The target is a PAS domain-containing protein from Kordiimonas, possibly just one domain of it: MSEYTDLIKQIPLDPRPDLPIFSNILELYYSKRGSKILPSWSDFIITDFIGWHANMALSEKEGGDFRFRIFGTGFADLFGSDFTGKRLCESMAAGHTEACKAHFVNLVQEKHIGWVKGNLPIEGRDFLPFEVIDLPLQDDNGEVTKFLHFISV

The starting design is a 65-residue minibinder: MTFLEFINLMTKKEVKETYNFYKQLAKVAKQDVKEQGTEKNKKTLKKVIKRYKQIKKLYYKLKGQ

Computed backbone of the complex, before any changes:
Amino acid sequence: MSEYTDLIKQIPLDPRPDLPIFSNILELYYSKRGSKILPSWSDFIITDFIGWHANMALSEKEGGDFRFRIFGTGFADLFGSDFTGKRLCESMAAGHTEACKAHFVNLVQEKHIGWVKGNLPIEGRDFLPFEVIDLPLQDDNGEVTKFLHFISV
Amino acid sequence: MTFLEFINLMTKKEVKETYNFYKQLAKVAKQDVKEQGTEKNKKTLKKVIKRYKQIKKLYYKLKGQ
């Protein structure tokens, strides 16, 4: 097994993953499911994201990739670029685009949570670990069309 | 506490972060209404625009100091 396979995980929704650094955002996310398999973007209210809004992103399915609709300034500072309006895998996973797309294809198909660990991709910071959680959101038809992304360091 | 009161307690850094969030959220809320013009989406857009204007005013006030 290569070390890259340990940096990208797909986690079933049930049971709820025990990820302490994301515990309050996971509590929020699970509270929005109601009777649905997944929350929808419309289930969240403006104030839900206070405390995390600098370190979050919202992406929307577009072709074989996703496009960032919201990209928090803290997320941008950590990665050294503002990816608002950019394609997720094509812009952030250069050299690993196919693995990135495969990860999200699996999350969409299986309705799983993504959990990604690595080191920040900026010269002089590449020793600093980061963690990202990918939380699927469904449309009115039950299809995964958006992701919420949260970063912690 | 009102939203205006709340944002006036923020640090300059927090104000910038919040301004950028509401700027992007306003674009998302506008698109949501365009795709599905429900009463919920329209009310959300109205609330987001109001908050965006409030945080924008504070952001530029602090930037001019």

The site on the target combines a hydrophobic patch, made of W41, I46, F49, I50, A54, M56, L58 and I70, with polar residues including S42, H53, E60, R69, T73 and D140. The binder lays its second helix across this surface, with supporting contacts from its first and third helices and a loop. All the structures and outcomes here come from model predictions, not from experiments.

Each variant makes one or more swaps in the parent sequence, meaning the best binder so far. Swaps carry forward only when a variant becomes the new parent.

The first variant swaps E to S at position 35 and Q to S at position 36. Binder E35, at the end of helix 2, sits near the like charge of target E60, while Q36, in the following loop, hydrogen-bonds to target D140. With these swaps applied, predicted binding is greatly reduced. Neither serine keeps a steady hold on the target, so losing the hydrogen bond may cost more than easing the repulsion gains.

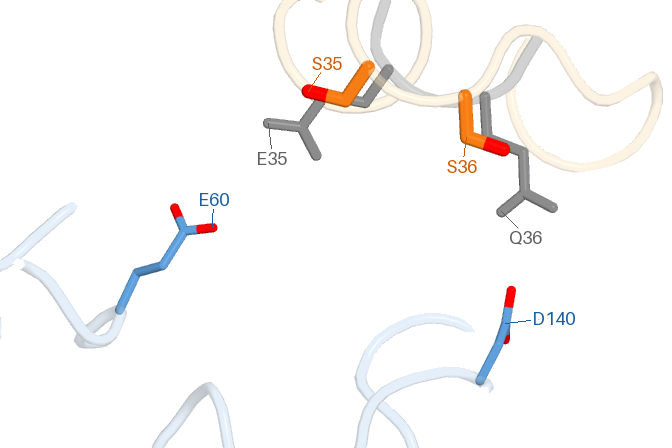
E to S at position 35 and Q to S at position 36 near target E60 and D140, with old side chains in gray, new ones in orange and target residues in blue. Each close-up shows one of several predicted models, with close polar atoms joined by dashes; the discussion ignores those that don't recur across predictions.

Next come E to L at position 17 and F to T at position 21, both in helix 2. Binder E17 rests on target A54, and F21 nestles among target F49, H53, M56 and I70. When the pair is modeled, the complex is strongly destabilized. The binder can no longer be placed reliably, plausibly because a small threonine cannot fill the space of an aromatic ring.

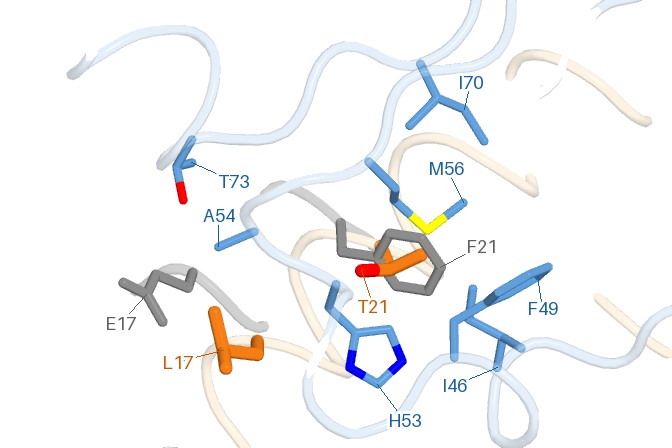
F to T at position 21 and E to L at position 17, with target residues including F49, H53, A54, M56 and I70.

Another variant changes the same residues, and so the same contacts, with E to M at position 17 and F to N at position 21. For this binder, predicted association is heavily disfavored relative to the parent sequence. Its pose is uncertain. Polar asparagine seems a poor match for the hydrophobic patch, though the methionine may share the blame.

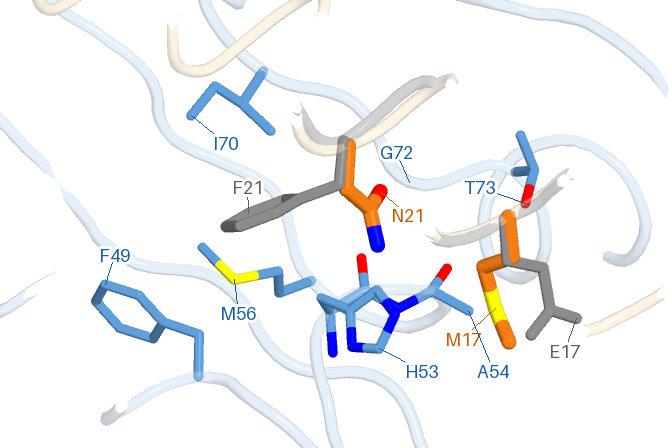
F to N at position 21 and E to M at position 17, overlaid on the parent's pose near target F49, H53, A54, M56 and I70.

Four swaps arrive together: Y to D at position 22, Q to S at position 31, E to F at position 35 and R to Y at position 51. In the parent, Y22 grazes target I46, Q31 lies against target R69, E35 is near target E60, and R51 reaches target I46 from helix 3. With all four applied, binding is expected to fall sharply. No dependable pose emerges. A negative charge beside hydrophobic target I46 is one suspect, but the effects cannot be separated.

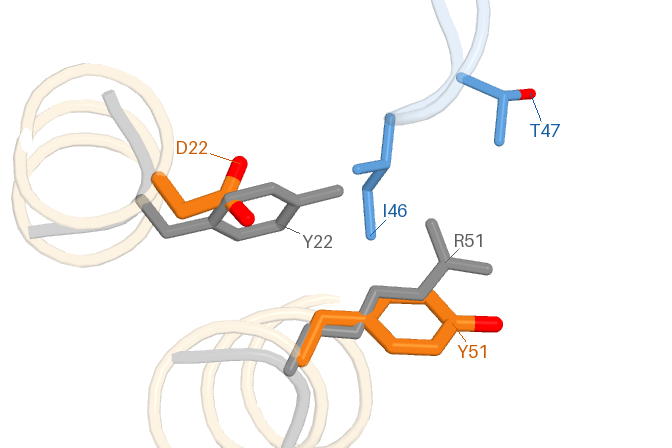
R to Y at position 51 and Y to D at position 22, overlaid on the parent's pose beside target I46 and T47.

The next variant pairs L to N at position 25 with R to K at position 51. Binder L25, in helix 2, presses against target W41 and I46, and R51 touches that same isoleucine. In the model, the complex is much less stable, and the binder has no clear placement. Since lysine preserves arginine's charge, the likelier cause is the polar amide replacing leucine between two hydrophobic side chains.

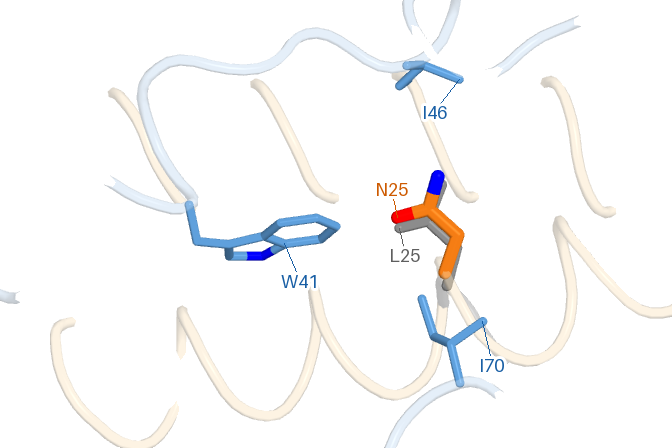
L to N at position 25, overlaid on the parent's pose among target W41, I46 and I70.

Along helix 2, another variant swaps Y to F at position 22, Q to S at position 24, L to Q at position 25 and E to K at position 35. Binder Q24 touches target I70 and hydrogen-bonds to the backbone of target F71, while the others face target I46, W41 and E60 as before. For this binder, modeled association is strongly disfavored, and the pose is again unresolved. A polar residue at position 25 and a shorter reach at position 24 could both contribute.

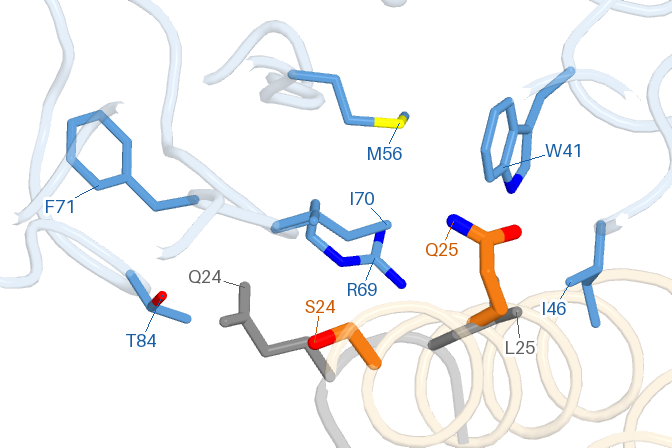
L to Q at position 25 and Q to S at position 24, with target residues including W41, I46, I70 and F71.

Now take N to H at position 20 with Y to S at position 22. Binder N20 leans on target T73, and Y22 only brushes target I46. With these swaps applied, predicted binding is enhanced, and both enter the parent sequence. The new side chains keep much the same contacts, but helix 1 engages further: binder F3 meets target I46 and T47, and binder M10 meets target I50. Hydrogen bonds to target W41, D140 and S42 disappear. The added packing may outweigh that loss, though neither swap can take sole credit.

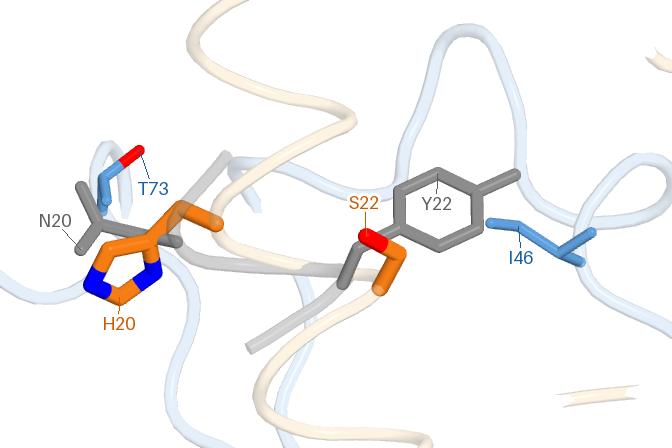
N to H at position 20 and Y to S at position 22, beside target T73 and I46.

A single swap follows, R to H at position 51, where the arginine now just skims target I45 and I46. When it is modeled, the complex is stabilized, and H51 joins the parent sequence. The histidine settles against target I46, suggesting that a compact ring suits this spot better than a long, charged chain.

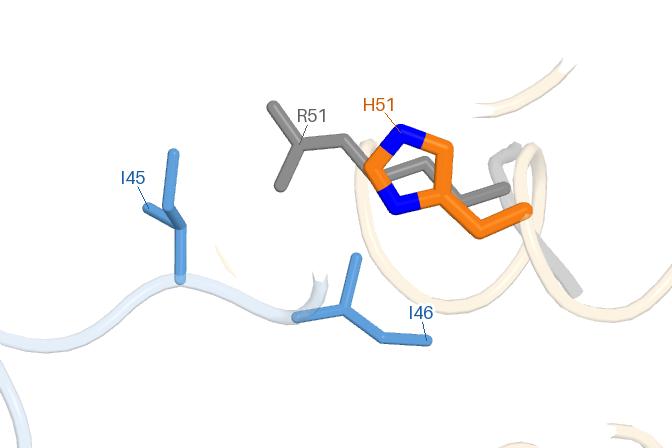
R to H at position 51, next to target I45 and I46.

The next swap, S to Y at position 22, restores the original residue where serine lightly touches target I46. For this binder, predicted association is strongly disfavored relative to the parent sequence. Binder Y22 and V48 now both contact target I46, but binder F3 loses target I46 and T47, and binder F6 also leaves that threonine. In this setting, the bulky ring appears to compete with helix 1.

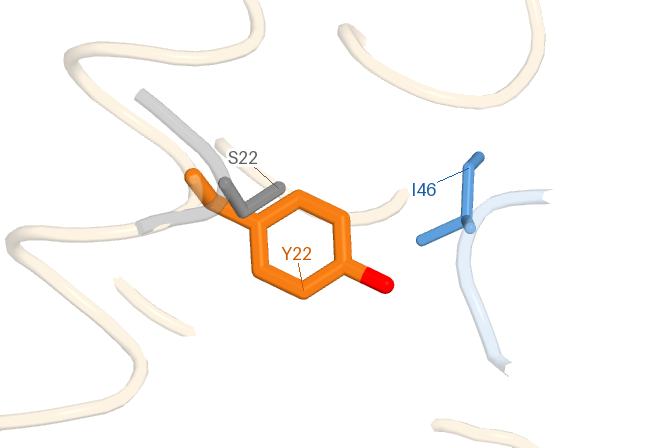
S to Y at position 22, beside target I46.

Another variant combines F to Y at position 21 with Q to L at position 24. The parent's F21 contacts target I46, F49, H53, M56 and I70, and its Q24 rests on target I70. With both applied, computed binding is greatly reduced. The binder shifts: Y21 hydrogen-bonds to target T73 and leaves target F49, M56 and I70, while L24 finds no lasting partner. The new bonds apparently do not repay the lost packing.

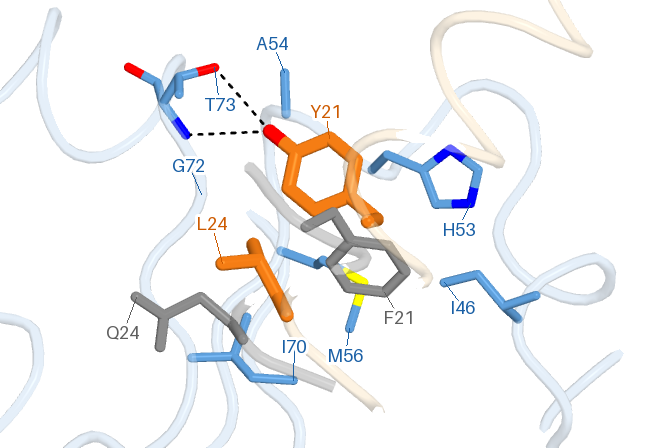
F to Y at position 21 and Q to L at position 24, with target residues including I46, H53, M56, I70 and T73.

S to Y at position 22 appears again, now with G to A at position 64. The serine grazes target I46, and the glycine, in helix 3, has no regular target contact. When the two are modeled, the complex is severely destabilized. Binder A64 stays off the target, while Y22 lies against target I46 and binder F3 again loses its hold. Hydrogen bonds to target W41, D140 and S42 return, but seemingly cannot compensate.

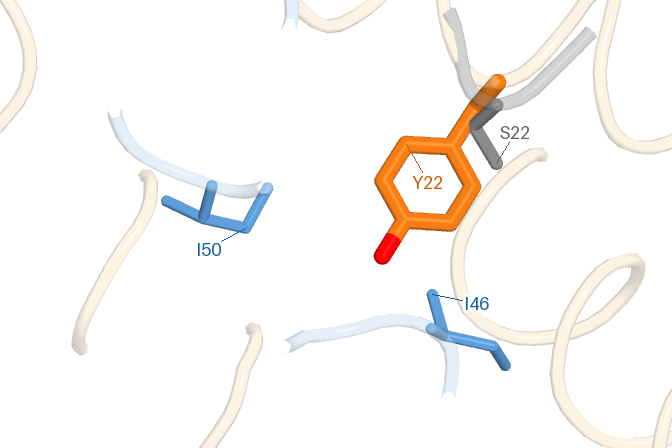
S to Y at position 22, near target I46 and I50.

In helix 1, F to N at position 3 replaces the ring that covers target I46 and T47. For the binder carrying this swap, association is predicted to be far less favorable. The asparagine hardly reaches either residue, and binder M10, F21 and L25 lose hydrophobic contacts too. The phenylalanine probably helps seat this parent's wider interface.

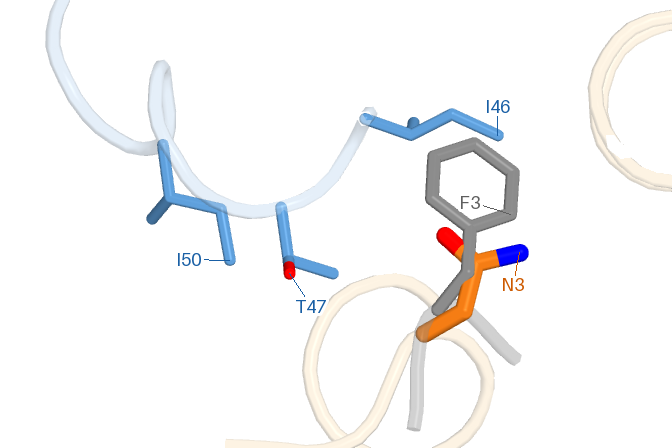
F to N at position 3, with target I46, T47 and I50.

Next is E to I at position 17, where the glutamate touches target A54. With it applied, predicted binding is roughly maintained, and the parent sequence stays. The isoleucine contacts target H53 as well as A54, but binder H20 leaves target T73 and binder L25 leaves target I70. The gains and losses may simply cancel.

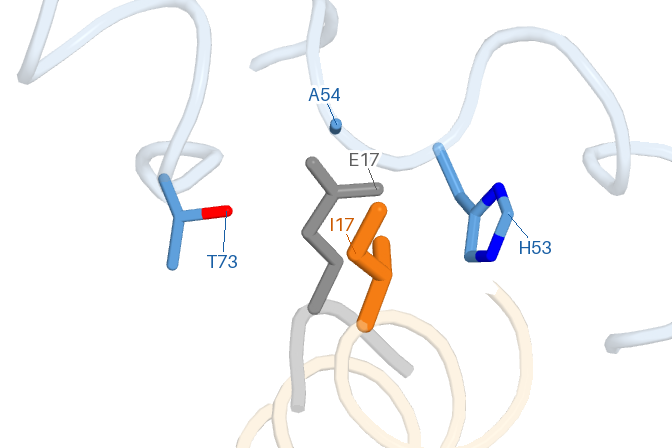
E to I at position 17, near target H53, A54 and T73.

The following variant swaps K to Y at position 16 and Q to L at position 24. Binder K16, in helix 2, makes no consistent target contact, while Q24 lies on target I70. The modeled complex is greatly destabilized. Binder Y16 finds no partner, L24 scarcely reaches target I70, and contacts with target A54 and T73 vanish, although binder K40 gains a salt bridge to target D140. Both variants with leucine at position 24 fare poorly, hinting that glutamine fits better, but neither tests it alone.

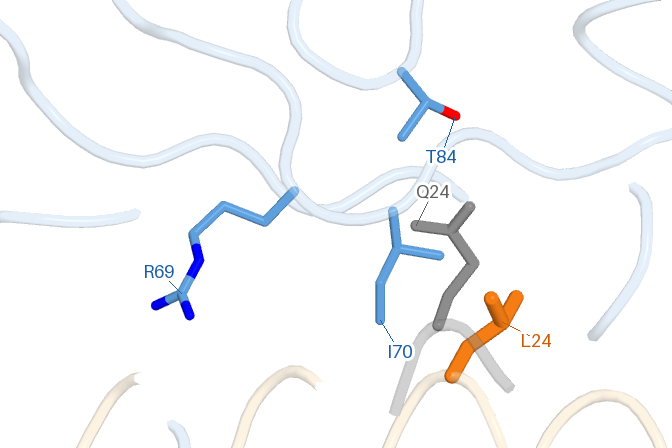
Q to L at position 24, with target R69, I70 and T84.

Now consider F to Y at position 21, S to Y at position 22, V to A at position 48 and K to E at position 50. Binder F21 sits among target I46, F49, H53, M56 and I70, and S22 brushes target I46. Binder V48 and K50, in helix 3, have no steady contacts with the target. For this binder, predicted association is favored over the parent sequence, and all four swaps carry forward.

Binder Y21 holds on to target H53, M56 and I70, while Y22 lies against target I46 and I50 and hydrogen-bonds to the I46 backbone. Hydrogen bonds to target W41 and S42 return, although binder F3 loses its contacts. Each tyrosine appears in much weaker-predicted variants above, so context evidently matters. Perhaps the smaller A48 lets Y22 reach its backbone partner, but no variant isolates that effect.

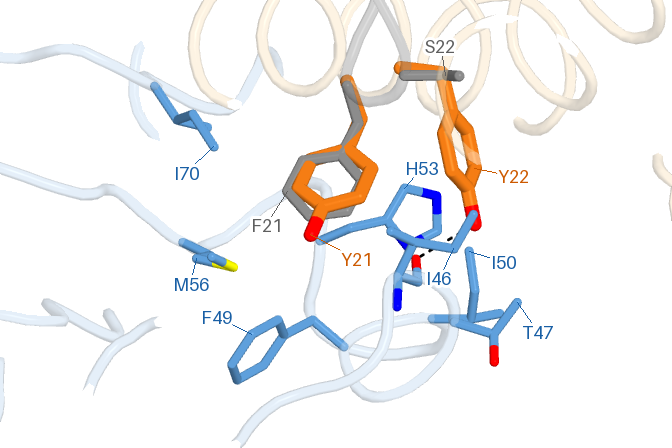
F to Y at position 21 and S to Y at position 22, with target residues including I46, I50, H53, M56 and I70.

Another pair is K to T at position 27 and E to D at position 35. Binder K27, in helix 2, skims target R69, and E35 remains close to target E60. With these applied, binding is expected to be about the same, so the parent sequence is kept. The threonine also skims target R69, and the shorter aspartate has no steady contact, suggesting that the charge repulsion costs little.

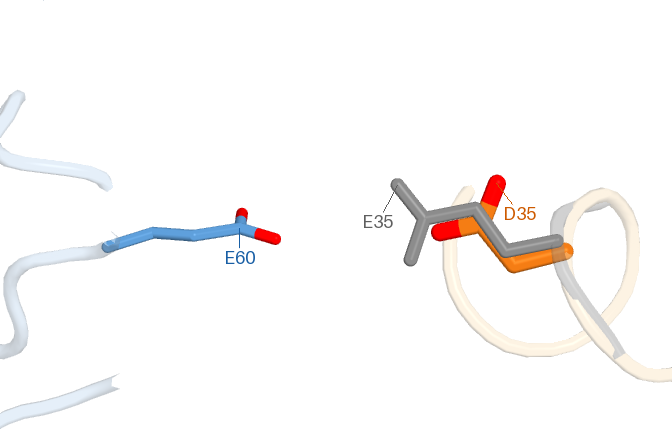
E to D at position 35, near target E60.

The swap of E to Y at position 17 again replaces the glutamate resting on target A54. When it is modeled, the complex is strongly destabilized. With no trustworthy pose, contacts cannot explain the result. Isoleucine is tolerated here in an earlier parent, so the ring may just be too large.

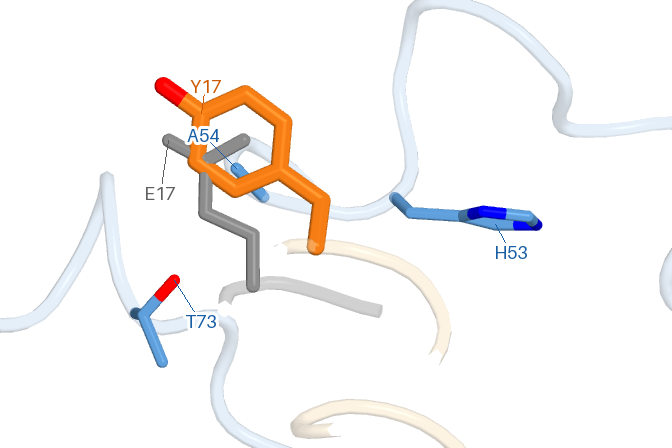
E to Y at position 17, with target H53, A54 and T73.

The best design overall is: MTFLEFINLMTKKEVKETYHYYKQLAKVAKQDVKEQGTEKNKKTLKKAIEHYKQIKKLYYKLKGQ

It differs from the start by N to H at position 20, F to Y at position 21, V to A at position 48, K to E at position 50 and R to H at position 51, with position 22 back to tyrosine. Its interface is confidently modeled, and its predicted binding is far better than the starting design's.

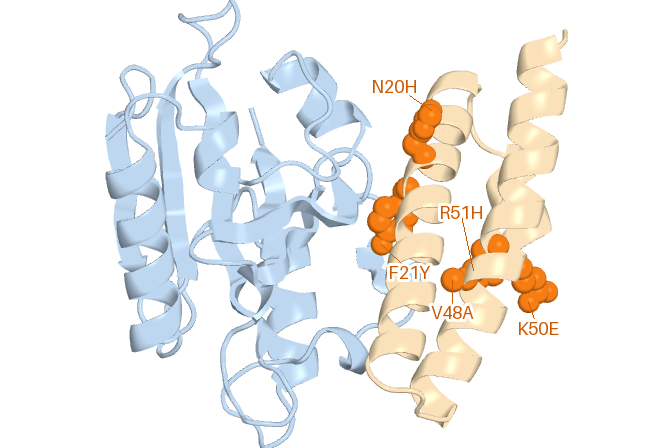
The whole final complex, with the target in pale blue, the binder in pale orange and side chains that differ from the start as orange spheres.

Against this target, the predictions favor a helix that covers the hydrophobic patch. That means an aromatic ring at binder position 21 against target H53, M56 and I70, and a leucine at position 25 against target W41 and I46. Binder V28, never varied, extends this face to target L58 and I70. Around target I46, they favor histidine at position 51 plus one of two arrangements: binder F3 with a small serine at position 22, or a Y22 that bonds to the target backbone, seen together with binder Y21, A48 and E50.

At the polar edges, the favored design keeps binder H20 on target T73, binder Q24 bonded to target T84 and the F71 backbone, and binder D32, Q36 and K40 bonded to target W41, D140 and S42, respectively. The predictions argue against small polar residues at position 21, amides at position 25, leucine at position 24 and paired serines at positions 35 and 36, though all of that evidence comes from combined swaps. Single swaps warn against tyrosine at position 17, and against removing or displacing binder F3 without a well-seated replacement on target I46.